Researcher: How does a nanobody grip a surface where acidic side chains sit among aromatic rings and exposed backbone? That is the problem posed by this site on a thioesterase family protein from Actinomycetes.

The target sequence is: MTPYSFGIVPRYAEIDQQGVVFNGHYLTWFDEACTGLFDHLRVSYADLIAEGVDMQVVHTEIDFRAPVRWREAVRIAVRCAHIGTTSFTLGFTVLGTDAEGIEKARVSGKNVYVVVSTSDWSKRPVPEAVRIALDSVAGQ

The starting nanobody is: QVQLVESGGGLVRTGGSLRLSCAASGSISGNLRFKWYRQAPGLQREWIATIFPSGGTSYASSVEGRFTGSRENEETVYLYLNNLEPEDTAVYYCEVRRKGSRPPYWGQGTQVTVSS

Co-folded model of the target and the binder:
């Protein structure tokens, strides 16, 4: 099983006074990782917008298990946990390598997305292209 | 006015390496997202990599493990091409977009030719 991974190295501006990545930046990282997953799966966000739909995060959970420090290369594994009629859930795991070369989860997250109309914000079905793409990485 | 300039293309042998760069200049700033595309003769332009404002990267499966993107600074990104094959022969294009609804900017492209 090889889930999608988004590679990133924290920048100095992302480091707080405690020498670790400030918690709020993980939300930005997860947003970028979601976009990166759709790029990887060849799902065009511009095409979705042109079709009059967008995706909104309606719920987020994040567990901060261990810090990520300046210049530490990490990867964000992204999994599709659930696909509903008008919603889907992505899971995120920020993986860092310890001194022994073993990857360990540093931060775990979950975002629930609802598909909405760009014109009136009413719920819309998950577009077929998105459903097919997410099915291809579901349970991986 | 915004300009994008790709550079670093050239002729290399199979198995060789190149570094492409894309530099944005002019009145462009903020959270810039860069994308790399390539276009082989007679084919449509193919997305191959995205370098996000945070420096995070995502790749097409066709190049993952061989190509590496990195951000030098807010206006400049690199694409390292390793283990090149003749099938990688193409004009490589850079696209930059800032967050929001503005249309993207494109560079002129840089030719990469991989000989057997």
């Amino acid at each position: 099983m090889t889930p999608y991974s988004f590679g990133i190295v924290p920048r100095y501006a992302e480091i707080d006074q405690q020498g670790v990545v400030f918690n709020g930046h993980y939300l930005t990282w997860f947003d970028e990782a979601c976009t990166g997953l759709f790029d990887h799966l060849r799902v065009s966000y511009a095409d979705l917008i042109a079709e009059g739909v967008d995706m909104q995060v309606v719920h987020t959970e994040i567990d901060f298990r261990a810090p990520v420090r300046w210049r530490e290369a990490v990867r964000i594994a992204v999994r599709c946990a659930h696909i509903g009629t008008t919603s889907f859930t992505l899971g995120f795991t920020v993986l860092g390598t310890d001194a022994e070369g073993i990857e360990k989860a540093r931060v775990s997250g979950k975002n629930v997305y609802v598909v909405v109309s760009t014109s009136d914000w009413s719920k819309r079905p998950v577009p077929e292209a998105v459903r097919i793409a997410l099915d291809s990485v579901a349970g991986q | 006015q915004v300009q994008l300039v790709e550079s670093g293309g050239g002729l290399v042998r199979t198995g060789g390496s190149l570094r492409l760069s894309c530099a944005a200049s002019g009145s462009i700033s903020g959270n810039l997202r860069f994308k790399w595309y390539r276009q082989a003769p007679g084919l449509q332009r193919e997305w191959i990599a995205t370098i996000f404002p945070s420096g995070g990267t995502s790749y097409a499966s066709s190049v993952e493990g061989r190509f590496t993107g990195s951000r030098e600074n807010e206006e400049t990104v690199y694409l390292y091409l390793n283990n090149l094959e003749p099938e990688d022969t193409a004009v490589y294009y850079c696209e930059v977009r800032r967050k929001g609804s503005r249309p993207p900017y494109w560079g002129q492209g840089t030719q990469v030719t991989v000989s057997s």

Modeller: All structures and binding changes here are computed, not measured. Numbering is sequential along each chain, not an antibody scheme. Initially, binder Lys35 and Glu46 form salt bridges with target Asp39 and Arg42, while CDR2 supplies most other contacts.

Researcher: In CDR2, Ser58 hydrogen-bonds to target Tyr4 and the Gly36 backbone, and Tyr59's backbone bonds to target His40. Assume Ser58 to Asn and Tyr59 to Phe are introduced. Is binding predicted to drop?

Modeller: Yes, sharply, and no reliable pose emerges. Asparagine may fit poorly where serine nestles against target Gly36, though either edit could be responsible. The starting design remains the baseline.

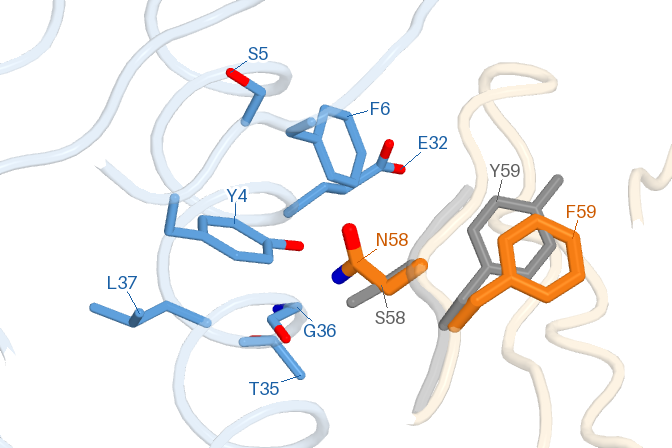
Ser58 to Asn and Tyr59 to Phe near target Tyr4 and Gly36, with old side chains gray, new ones orange and target residues blue. Dashes in these pictures mark polar contacts in a single prediction; only those that persist from model to model count as bonds in the text.

Researcher: CDR2's Ser54 bonds to target Glu32 through both side chain and backbone. Does a candidate with Ser54 to Thr and Tyr59 to Leu hold on more tightly?

Modeller: The prediction says yes, and it becomes the baseline. Thr54 keeps both bonds and adds packing against target Arg11 and Glu32, while Leu59 keeps the backbone bond to His40. Threonine's extra methyl plausibly helps, but neither edit is tested alone.

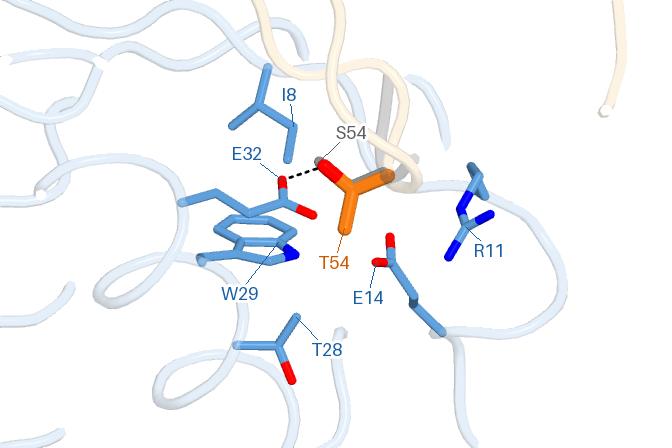
Ser54 to Thr beside target Arg11 and Glu32.

Researcher: In CDR3, neither Arg98 nor Gly100 has a lasting target contact. Describe the predicted binding consequence of Arg98 to Glu with Gly100 to Asn.

Modeller: Improvement. Asn100 packs against target Tyr45 and Ala46, and binder Arg97 now reaches Ala46, while Glu98 makes no stable contact. The gain may come from CDR3 settling onto that helix. Both edits join the baseline.

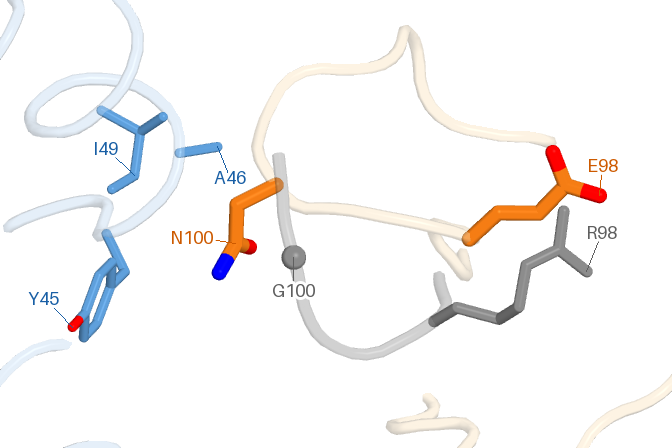
Gly100 to Asn and Arg98 to Glu, with target Tyr45, Ala46 and Ile49.

Researcher: In CDR2, Gly56 grazes target Phe6, Gly7, Ile8 and Glu32, and Thr57 bonds backbone to backbone with Gly7. How is binding affected by Gly56 to Tyr with Thr57 to Ser?

Modeller: Very negatively, by prediction, with no credible pose. Serine could still make a backbone bond, so I suspect the rigid ring is hard to accommodate. The baseline stands.

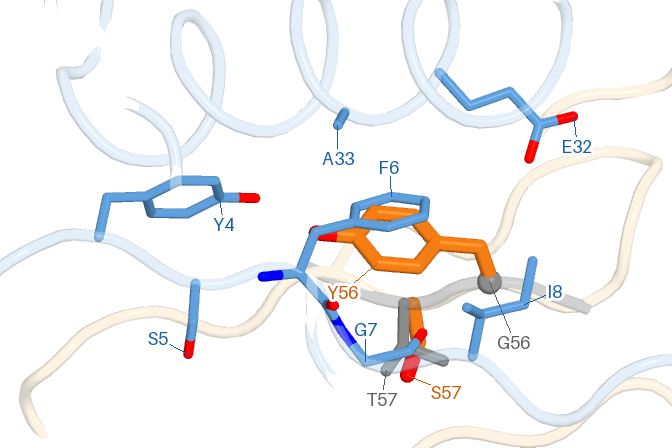
Gly56 to Tyr and Thr57 to Ser near target Phe6, Gly7, Ile8 and Glu32.

Researcher: The backbone of CDR2's Pro53 bonds to target Arg11. Assume Pro53 to Thr comes with Gly56 to Ala, at that lightly touching glycine. Is binding predicted to drop?

Modeller: Yes, steeply, and the placement is uncertain, so neither edit stays. Proline restricts the backbone and glycine permits unusual turns, so replacing both may reshape the loop.

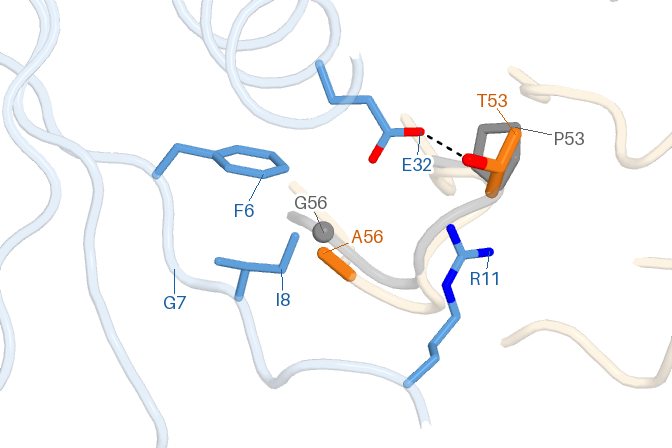
Pro53 to Thr and Gly56 to Ala near target Ile8, Arg11 and Glu32.

Researcher: CDR2's Phe52 rests on target Phe6, Glu32, Thr35 and Gly36, and CDR3's Ser101 brushes target Ile49. Does Phe52 to Ile with Ser101 to Leu tighten the grip?

Modeller: Seemingly not; the predicted grip loosens greatly, leaving no dependable pose. Branched isoleucine may not cover the surface that a flat ring does, though Leu101 could also contribute. The baseline is unchanged.

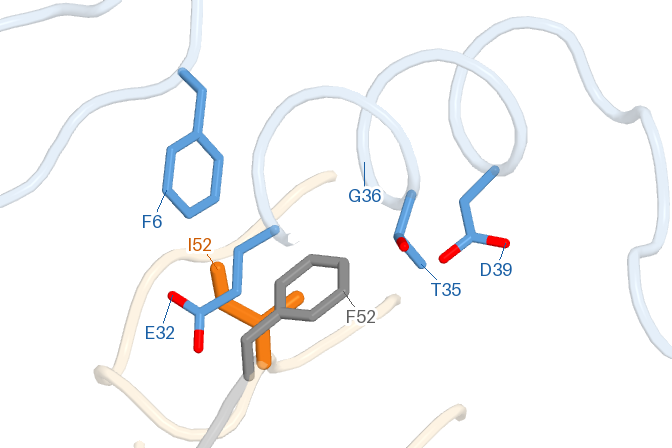
Phe52 to Ile among target Phe6, Glu32, Thr35 and Gly36.

Researcher: Take Phe52 to His on that same patch, with Thr57 to Pro at the backbone link to target Gly7. The predicted consequence?

Modeller: Decline. It is large, so both edits are dropped. His52 keeps most of the packing and bonds to target Glu32, which binder Arg33 and Pro53 also engage. But Pro57, having no amide hydrogen, loses the Gly7 link. Binder Glu46 and Trp47 also leave target Arg42 and His40, and Thr54 loses its backbone bond. Those losses apparently outweigh the gains.

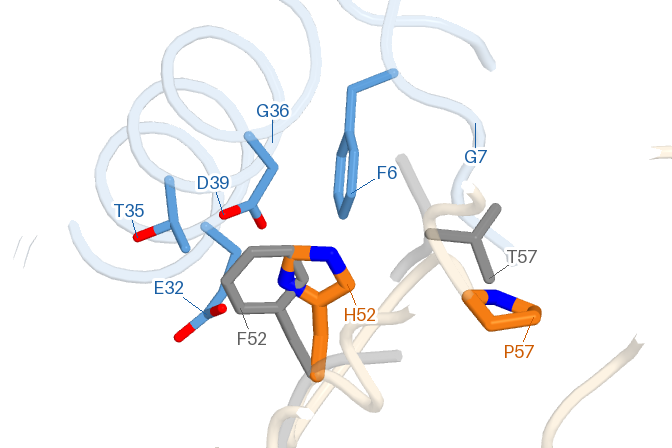
Phe52 to His and Thr57 to Pro near target Phe6, Gly7 and Glu32.

Researcher: Thr54 bonds to and packs against target Glu32, while CDR3's Lys99 has no persistent partner. How does binding respond to Thr54 to Ser with Lys99 to Tyr?

Modeller: Negatively, the prediction says, so the baseline holds. Ser54 retains both bonds but packs against target Ile8 instead, and Tyr99 finds no partner either. That fits a useful methyl at 54, although losing a positive charge near an acidic surface might also matter.

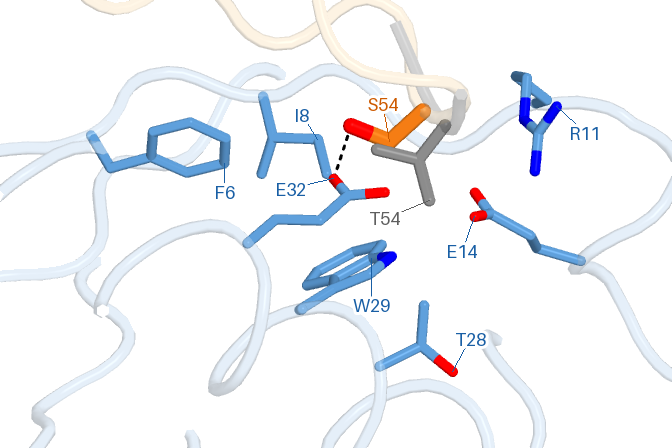
Thr54 to Ser near target Ile8 and Glu32.

Researcher: Assume Thr54 to Ser, at target Glu32, is paired instead with Gly56 to Tyr, beside target Phe6 through Ile8. Is a drop predicted?

Modeller: Yes, a large one, without a trustworthy pose, and the candidate is set aside. Other designs dock with Ser54, whereas neither Tyr56 candidate does, which points toward the tyrosine.

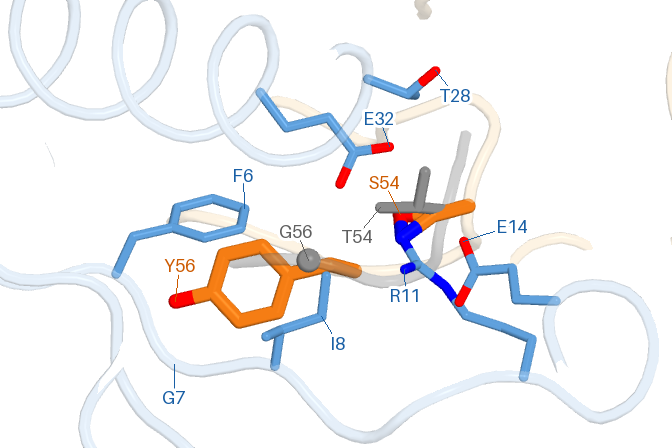
Thr54 to Ser and Gly56 to Tyr near target Phe6, Ile8 and Glu32.

Researcher: Phe52 covers the patch around target Thr35, and CDR3's Arg97 leans on target Ala46. Does Phe52 to Leu with Arg97 to Asn hold more tightly?

Modeller: Seemingly not; predicted binding is far weaker, and the baseline stays. Leu52 keeps target Phe6, Glu32 and Thr35 but misses Gly36. Binder Asn97 and Asn100 are both off Ala46, and the salt bridge to target Arg42 disappears. Shorter side chains may loosen both loops at once.

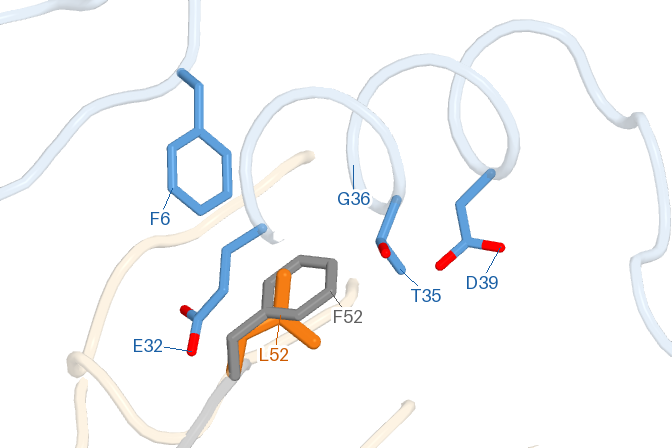
Phe52 to Leu beside target Phe6, Glu32, Thr35 and Gly36.

Researcher: CDR2's Thr50 hydrogen-bonds to target Asp39. Give me a verdict on the predicted effect of Thr50 to Phe with Arg97 to Tyr, at the Ala46 contact.

Modeller: Decline. It is severe, and neither edit is kept. Phe50 lies against Asp39 without bonding, probably a poor exchange beside a carboxylate, and Tyr97 has no lasting contact. Binder Lys99 gains target Asp31 and Tyr45, but framework Glu46 and Trp47 lose their hold on target Arg42, Asp39 and His40.

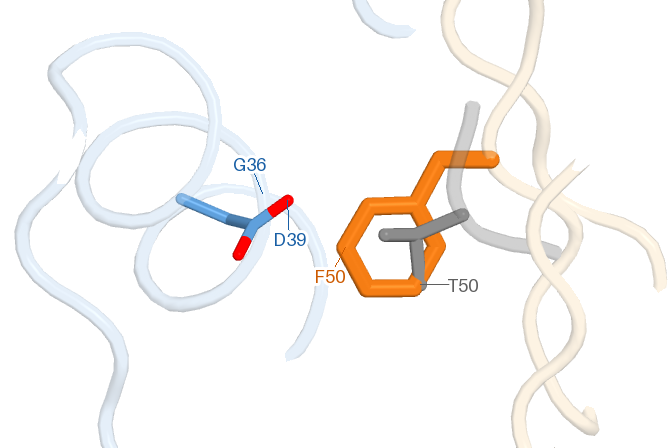
Thr50 to Phe next to target Gly36 and Asp39.

Researcher: Gly56 still skims target Ile8 and Glu32, and Thr57 still bonds to target Gly7. How is binding affected by Gly56 to Arg with Thr57 to Tyr?

Modeller: Positively, in the prediction, making this the baseline. Arg56 packs on target Ile8 and forms salt bridges with Glu14 and Glu32, despite the like charge of nearby Arg11. Tyr57 only brushes Phe6.

The pose shifts: binder Trp47 gains a backbone bond to target Arg42, Ser58 packs on Phe6, and Arg97 on Tyr45. Among the losses are the Gly7 link, binder Glu46's salt bridge and Pro53's bond to Arg11. Position 56 can evidently take a large residue, perhaps when it is flexible and complements the glutamates, though Tyr57 may share the credit.

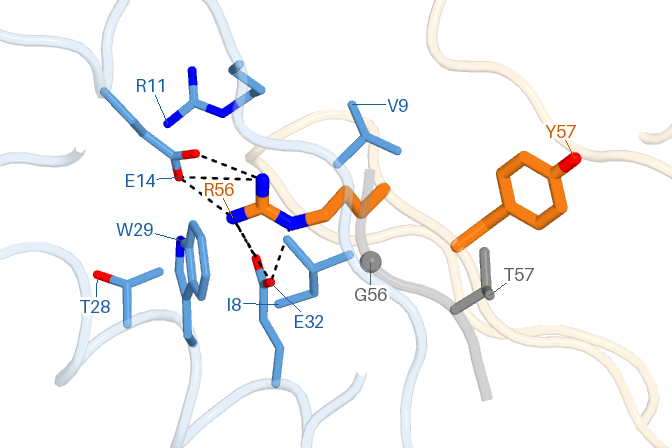
Gly56 to Arg and Thr57 to Tyr, with target Ile8, Arg11, Glu14 and Glu32.

Researcher: Arg56 bridges those glutamates, and Ser101 now bonds to target Tyr45 and Asp54 and packs on Thr118. Assume Arg56 to Phe and Ser101 to Val. Is binding predicted to drop?

Modeller: Yes, heavily, with no convincing pose, so the baseline remains. Phenylalanine cannot form salt bridges and valine has no hydroxyl, so two polar anchors probably go together.

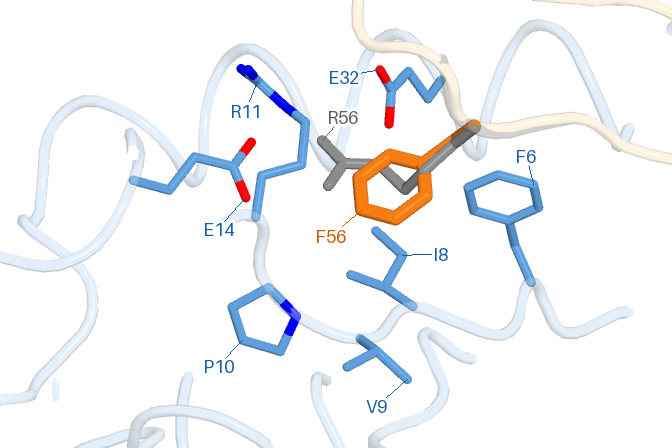
Arg56 to Phe near target Ile8, Arg11, Glu14 and Glu32.

Researcher: Thr50 bonds to target Asp39, and Thr54 to target Glu32. Does Thr50 to Ala with Thr54 to Pro strengthen the hold?

Modeller: Seemingly not; it is predicted to weaken greatly, and no pose is dependable. Each edit removes a hydroxyl suited to a carboxylate, and proline may also distort CDR2. Both threonines stay.

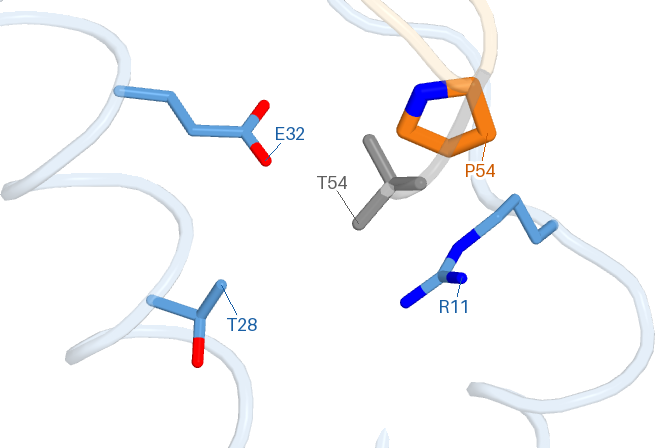
Thr54 to Pro near target Arg11, Thr28 and Glu32.

Researcher: Tyr57 lightly touches target Phe6, and CDR3's Pro104 packs on target Ala46. What is predicted for Tyr57 to Thr with Pro104 to Lys?

Modeller: Decline. It is large, although Thr57 and Lys104 keep those same contacts. Binder Ser101, however, loses its bonds to target Tyr45 and Asp54. Proline may hold CDR3 in the shape those bonds need, though the edit at 57 could matter too. The baseline is retained.

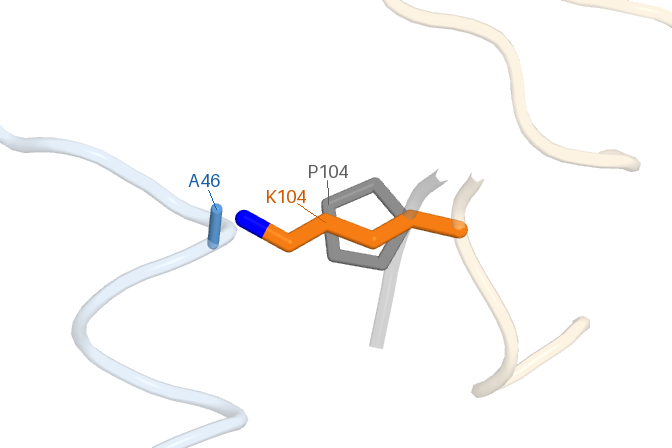
Pro104 to Lys beside target Ala46.

Researcher: Which design is best overall, and what does this target want?

Modeller: The best carries Ser54 to Thr, Gly56 to Arg, Thr57 to Tyr, Tyr59 to Leu, Arg98 to Glu and Gly100 to Asn. It is predicted to bind far better than the start, with a confidently modelled interface.

Its sequence is: QVQLVESGGGLVRTGGSLRLSCAASGSISGNLRFKWYRQAPGLQREWIATIFPTGRYSLASSVEGRFTGSRENEETVYLYLNNLEPEDTAVYYCEVREKNSRPPYWGQGTQVTVSS

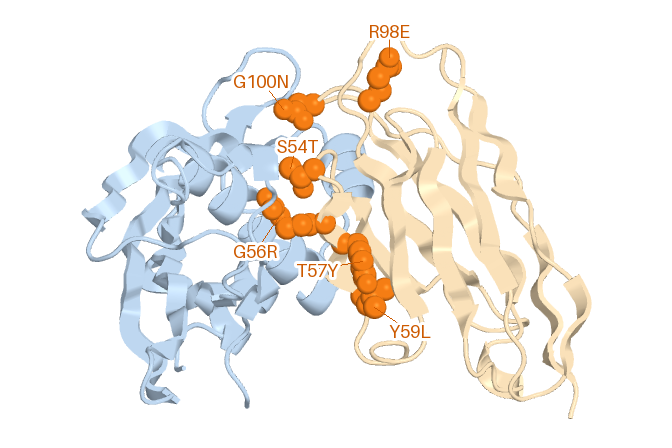
The final complex, target pale blue and binder pale orange, with side chains that differ from the start as orange spheres.

Modeller: The predictions favor positive charges and hydroxyls facing the target's acids: binder Arg33 at Asp31, Lys35 and Thr50 at Asp39, Thr54 at Glu32, Arg56 at Glu14 and Glu32, and Ser101 at Asp54. They favor aromatic packing from binder Phe52 over target Phe6 and Thr35, and from Trp47 over Asp39 and His40. In CDR3, Arg97, Pro103 and Pro104 cover target Tyr45, Ile49 and Ala46.

Since the edits come in pairs, individual blame is tentative. Still, the predictions argue against aromatic rings at binder position 56, replacing Phe52 or Arg97, removing the hydroxyls at 50, 54 and 101, and adding or removing loop prolines.